# Interface substitutions in a minibinder against a TIGR03083 family protein

The starting design was a 69-residue helical minibinder that lay against its target, a TIGR03083 family protein from Geodermatophilaceae, mainly through its fourth helix and C-terminal tail. All structures and binding outcomes described here were computed, not measured.

Target sequence: MELDDYLPVLQKANARFADVAAEAVLARGWETPVPGCPGWTLADLVWHLAEVQHFWTWVVRTRASDPGAYAEPVRRPDDELLGFGLAQSAELETVLDGADPAERVWTWAPRQDVGFVLRRQAMEAVVHTVDAEQVLGDVRPVPTGVGLDGLDEWLEVMVPGALPEGPPEGAHPVVLHAVDAGVDRVLFPGSRPAPIARLTGTAGDLLLAVWRRVPLEVLTVDGDGFQAAAMIDLVRLE

Starting binder sequence: DFERLFRRLLRRFEDDRRNRRFFDRFRRFFGYFYRWFRSFFNWYLRRNGGRFMSERSLYFFVKFRFSFI

Computed backbone of the complex, before any changes:
């Protein structure tokens, strides 16, 4: 995806999240468990996305160089959560639209600019939209381009972040084949052993599988599926 | 001191109900989080001349690094 593609993706995900969350509240209620976020209710999910977007809005708006000055919002009562979430999404979209992506801001990753925040927040909104859709029971496919870019983000950002000293000795390569994009990606490509498995699906389903939003069984598995799952679980800080 | 810092971080998360998902996952995966944090702590010191971030900055680092799933 190009840099200009992320804001529309974020906006679309935020709009879908708000619609689905509102519908899920009416159909299922605030205390309904979120399948993709074990231990969370729908209320927790709505609050979480709003809080994350409040934080990154502050980072971008203030050009923060350190998160220590951040002032946390007080969690809103359930009947204010949807309104609060909509407001935070609008604020985040506004500050990201008005910012230079090359501008330096604090992040928790080696990349310290607004462009990192933009990509990370687009993908966070996409995955949490799936979480809301799973509550309602109306999951929409993640588009090929979004799915592939999110998978690349997971490989480029989440894997090194989870394993600061690299993969453990004996880690096996896992091939991730995005059938709709016609490309391979490889988890732990520098491993001495041959690939232990090849997981085939859409780029969207591969993205959801590495984030543990869907079971590996939604993919076509060639090779050792248990070892493939174990390799993905090494990235399990989430 | 790593052990003292780790204990203070855990207490802050335990005292903050807003971190329910991280707190529940921490309980299930304590050993993995401890090893990750030890690895990260040593890595960070190597890159920053032996200095670590403030406790408040660490709290938000961990909260927003690990709260997006």

On binder helix 4, F60, F61 and F64 covered a largely aromatic target surface that included F55, Y70, W106 and W108, while binder K63 formed salt bridges with target E51 and E72. The tail reached target W211, and helix 3 rested W36 and W43 along the target's G161 to P164 stretch.

## 1. Positions 18, 21 and 64

Together, R to N at position 18, R to Y at position 21 and F to Y at position 64 were a predicted gain for binding, and this design became the current lead. Binder loop residue 18 traded a salt bridge with target E72 for contacts with V74 and R75, including a backbone hydrogen bond. On helix 2, where R21 had only grazed target W40, Y21 nestled against W40, D44, W47 and H48, hydrogen-bonding to W40 and H48. A ring plausibly suited this aromatic patch. Binder Y64 added a hydrogen bond to target E51.

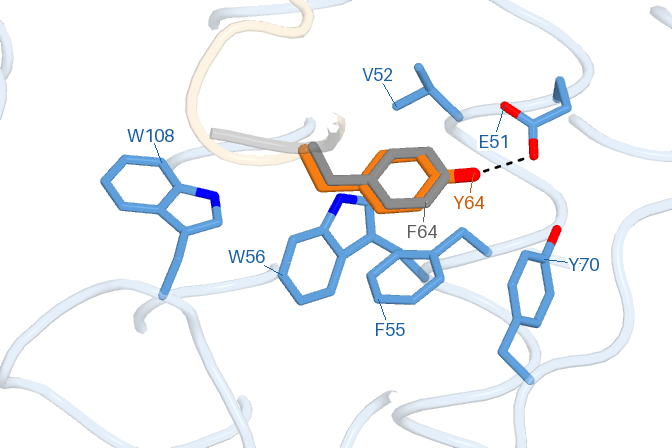
F to Y at position 64 near target E51, F55 and W108, with the old side chain gray, the new one orange and target residues blue. Here and below, any dashes link polar atoms that lie close in one sampled model; the text goes by what most predictions agree on, which may be fewer bonds.

## 2. Positions 36 and 67

Swapping W to F at position 36 and S to G at position 67 gave a weaker predicted binder than the current lead. Lacking the indole NH, binder F36 lost the hydrogen bond to the target's G161 backbone. In the tail, G67 gave up serine's hydrogen bonds with target H48 and E124. Either loss could have been responsible.

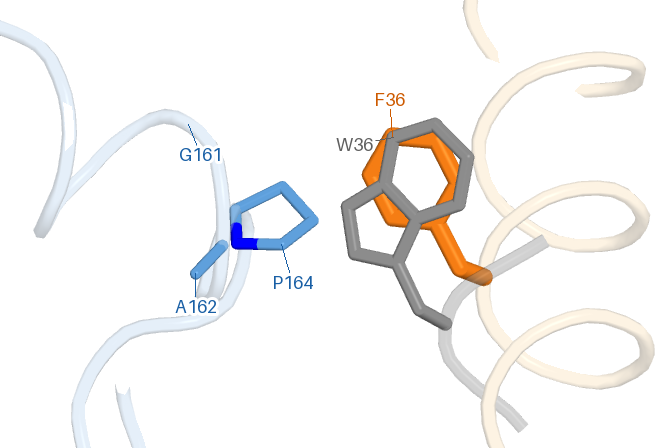
W to F at position 36 beside target G161, A162 and P164.

## 3. Positions 67 and 69

With S to R at position 67 and I to E at position 69, computed binding worsened. Binder R67 leaned on target H48 without serine's hydrogen bonds, and E69 exchanged nonpolar contact with target L237 for a salt bridge to R213. The new charge pair apparently did not repay those losses.

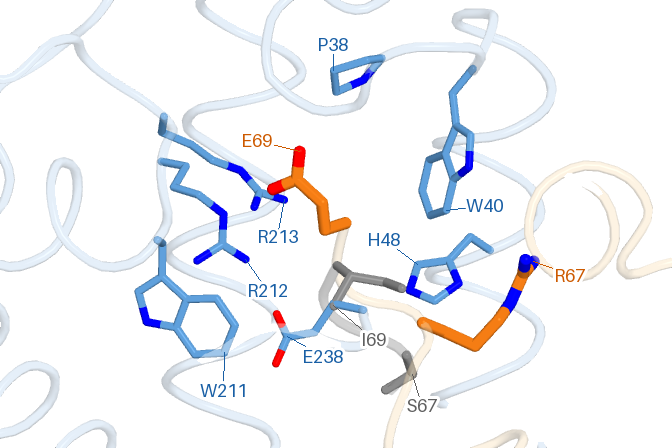
S to R at position 67 and I to E at position 69, with target H48, W211 and R213.

## 4. Positions 18, 25 and 69

Modelling suggested that N to M at position 18, R to I at position 25 and I to Q at position 69 jointly hindered recognition of the target. Binder M18 still touched target R75 but no longer hydrogen-bonded to it. Binder I25 lost arginine's contacts with target C37, P38 and W40, and the polar Q69 merely brushed target L237. All three sites loosened, so none could be singled out.

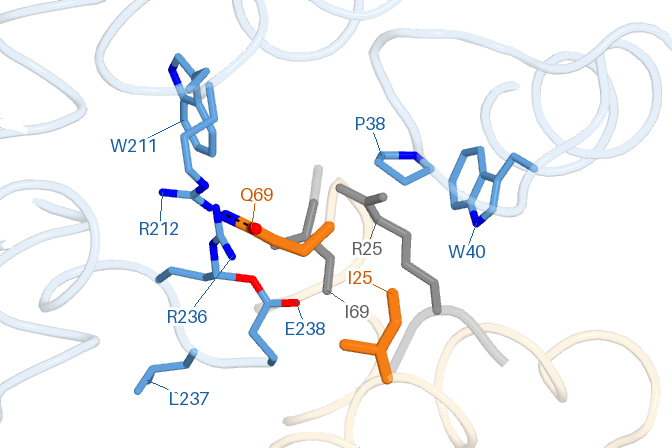
I to Q at position 69 and R to I at position 25, with target P38, W40 and L237.

## 5. Position 64

Reverting Y to F at position 64 was essentially neutral for predicted binding, and the current lead kept tyrosine. The ring stayed against target V52, F55 and Y70, while binder Y21 took over the hydrogen bond to target E51. The first design's gain therefore probably came from position 18, position 21 or both.

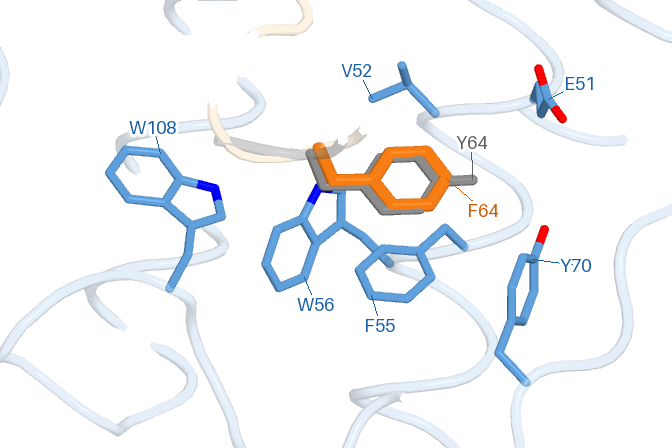
Y to F at position 64 among target E51, V52, F55 and Y70.

## 6. Positions 29 and 69

Changing F to N at position 29 and I to A at position 69 produced a stronger predicted binder, which became the current lead. Binder loop residue 29 touched target E238 before and after, though a polar amide may have suited that acidic neighbour better. Residue 69 left target L237 to sit against E124 and hydrogen-bond through its backbone to R120, perhaps because a smaller side chain let the tail resettle.

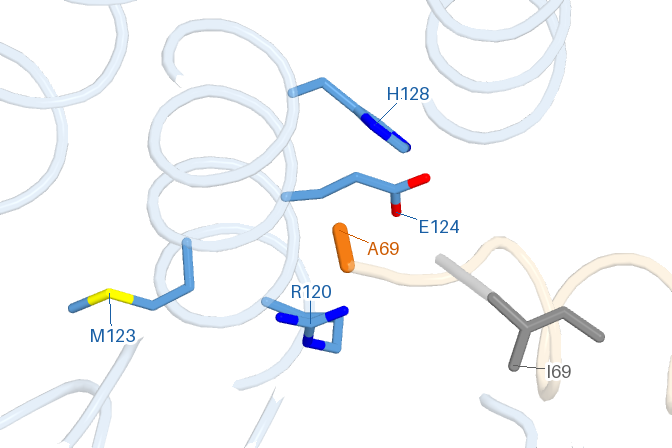
I to A at position 69 near target R120 and E124, with the old binder laid onto the new pose.

## 7. Positions 40 and 66

After F to W at position 40 and F to Y at position 66, computed binding held steady, and neither substitution was kept. Binder residue 40 still only skimmed target P164, and residue 66 remained against target L237. The larger rings found no new partners.

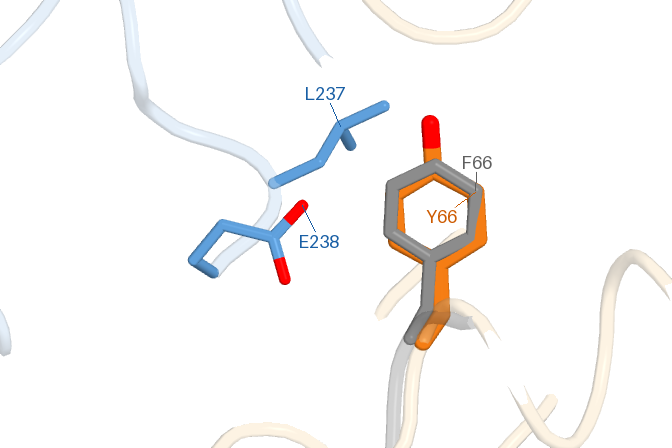
F to Y at position 66 beside target L237 and E238.

## 8. Position 65

Modelling indicated that R to F at position 65 enhanced recognition of the target, and the substitution was carried forward. This helix 4 residue kept its contacts with target W108 and G161 and added L237. These mostly nonpolar surroundings probably accommodated a phenyl ring better than a charged group. Elsewhere, binder S39 gained a hydrogen bond to target E165.

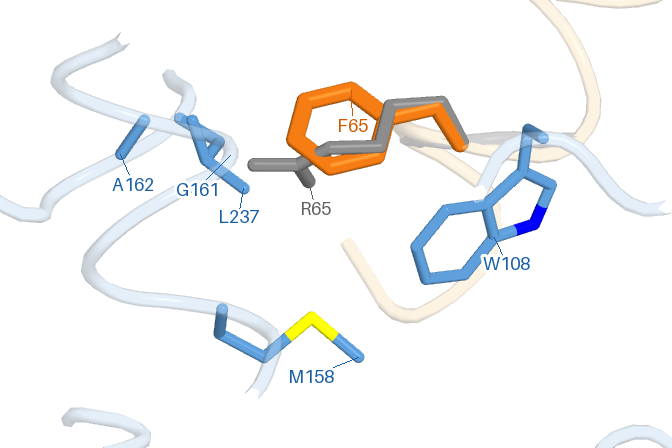
R to F at position 65 among target W108, G161 and L237.

## 9. Position 46

R to K at position 46 made little difference to predicted binding and was not adopted. On binder helix 3, R46 had formed a salt bridge with target E165, whereas lysine found no lasting partner. That bridge appeared to contribute little, as is common for charge pairs exposed to water.

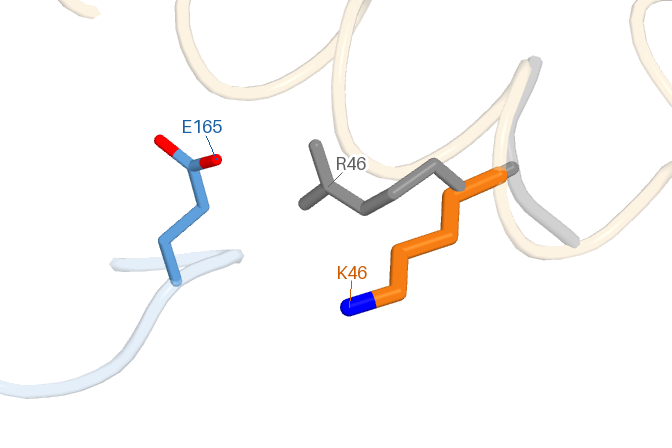
R to K at position 46, with target E165.

## 10. Positions 28, 39 and 46

Introducing R to Y at position 28, S to Y at position 39 and R to A at position 46 left a weaker predicted binder. Binder Y28 lost the hydrogen bond to the target's P38 backbone, while Y39 and A46 removed the hydrogen bond and salt bridge to target E165. Since that bridge had seemed dispensable in design 9, the tyrosines or the combined losses were likelier causes.

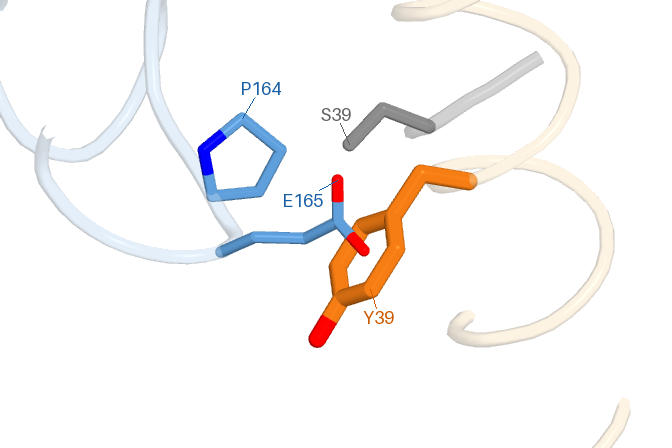
S to Y at position 39 beside target P164 and E165.

## 11. Positions 18 and 68

With N to Q at position 18 and F to V at position 68, computed binding improved, and both entered the current lead. The longer amide of binder Q18 hydrogen-bonded to the backbone of target P73 and R75, replacing a bond to W47. In the tail, V68 retained target W211 and R213 and added packing against E124 and V127, possibly because valine seated more closely than a ring. Their separate contributions were not resolved.

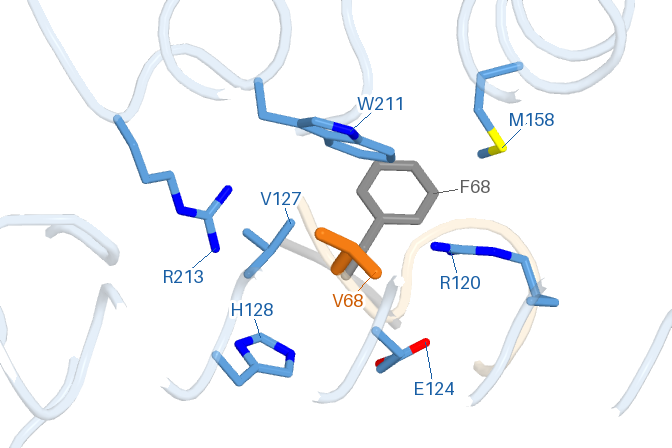
F to V at position 68 among target E124, V127, W211 and R213.

## 12. Positions 25 and 64

The model suggested that R to H at position 25 with Y to W at position 64 impaired recognition of the target. Binder H25 gained a hydrogen bond to the target's E238 backbone, but binder W64 lost those to target E51 and W108. Binder Y21 also lost its bonds to target W40 and H48. The indole may have been too bulky for its site, although H25 could also have disturbed helix 2.

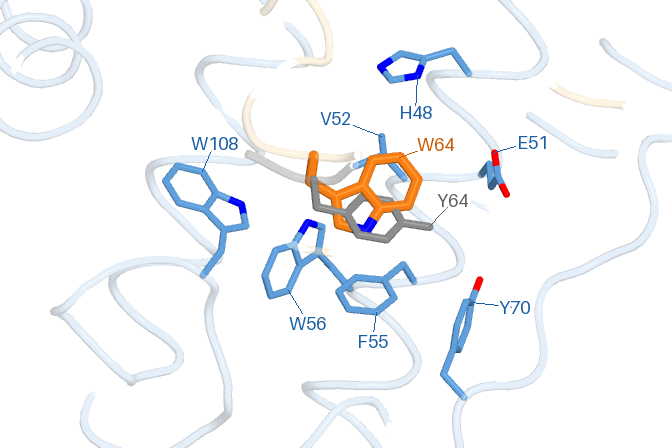
Y to W at position 64 among target H48, E51, F55 and W108.

## 13. Positions 61 and 65

F to W at position 61 and F to M at position 65 were together neutral for predicted binding and were not retained. Binder W61 covered target W106 and W108 as phenylalanine had. Binder M65 kept target W108, G161 and L237, consistent with a site that favored nonpolar character without requiring a ring.

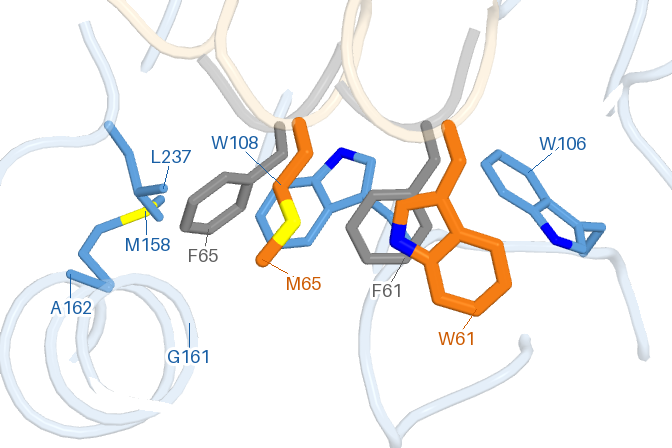
F to M at position 65 and F to W at position 61, with target W106, W108 and L237.

## 14. Position 69

Swapping A to F at position 69 gave an about equally good predicted binder, so alanine stayed. The terminal residue moved from target L237 and E238 to M158, W211 and R236, with a backbone hydrogen bond to R213. Binder F65 meanwhile lost contact with target L237, so gains and losses may have cancelled.

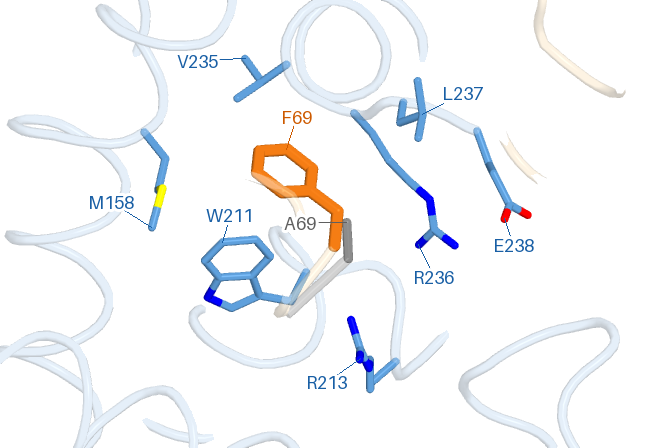
A to F at position 69 among target M158, W211, R213 and R236.

## 15. Position 68

After V to M at position 68, computed binding remained steady, and valine was retained. Binder M68 lay against the same target residues, E124, V127 and W211. Its extra backbone hydrogen bond to E124 brought no evident benefit.

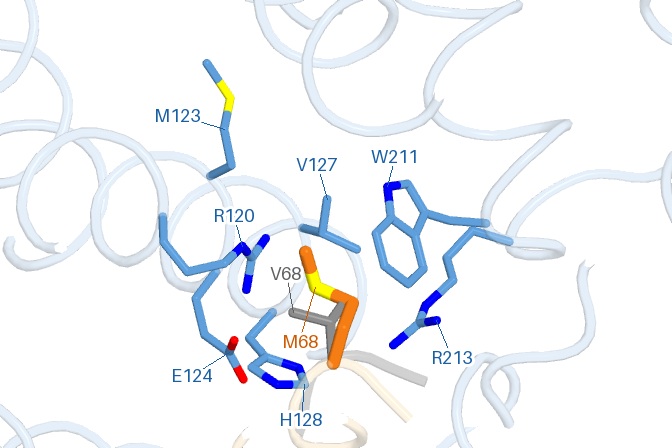
V to M at position 68 among target E124, V127 and W211.

## The best design and what the target favored

Design 11 was the best overall, with far better predicted binding than the start and a confidently modelled interface. It combined the substitutions from designs 1, 6, 8 and 11.

Final binder sequence: DFERLFRRLLRRFEDDRQNRYFFDRFRRNFGYFYRWFRSFFNWYLRRNGGRFMSERSLYFFVKYFFSVA

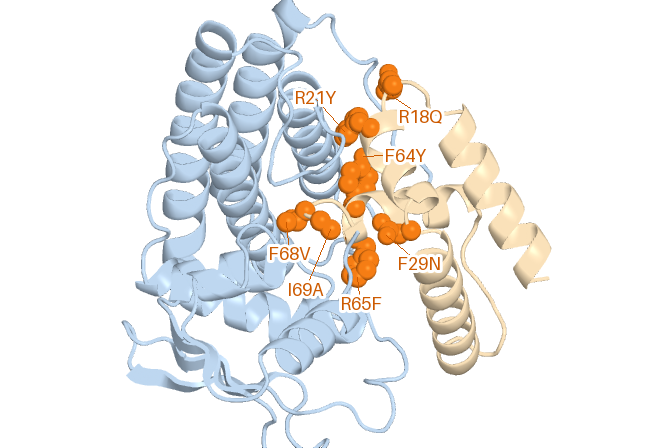
The final complex, with the target pale blue, the binder pale orange and side chains that differ from the start as orange spheres.

The predictions favored a nonpolar face on binder helix 4: rings at 60 and 61, F or Y at 64, and F or possibly M rather than R at 65, beside K63 and its salt bridges. Around this core, the best design placed an amide at 18 against target backbone, Y21 on the target's W40, W47 and H48 patch, and a polar residue at 29. In the tail, the predictions favored S67 with V or M at 68, while 69 accepted either A or F.

The changes to avoid were those that removed hydrogen bonds at binder positions 18, 28, 36, 39 and 67, along with W at 64, I or H at 25, and E or Q at 69. Each was predicted to weaken binding only as part of a combination, so these cautions remained tentative.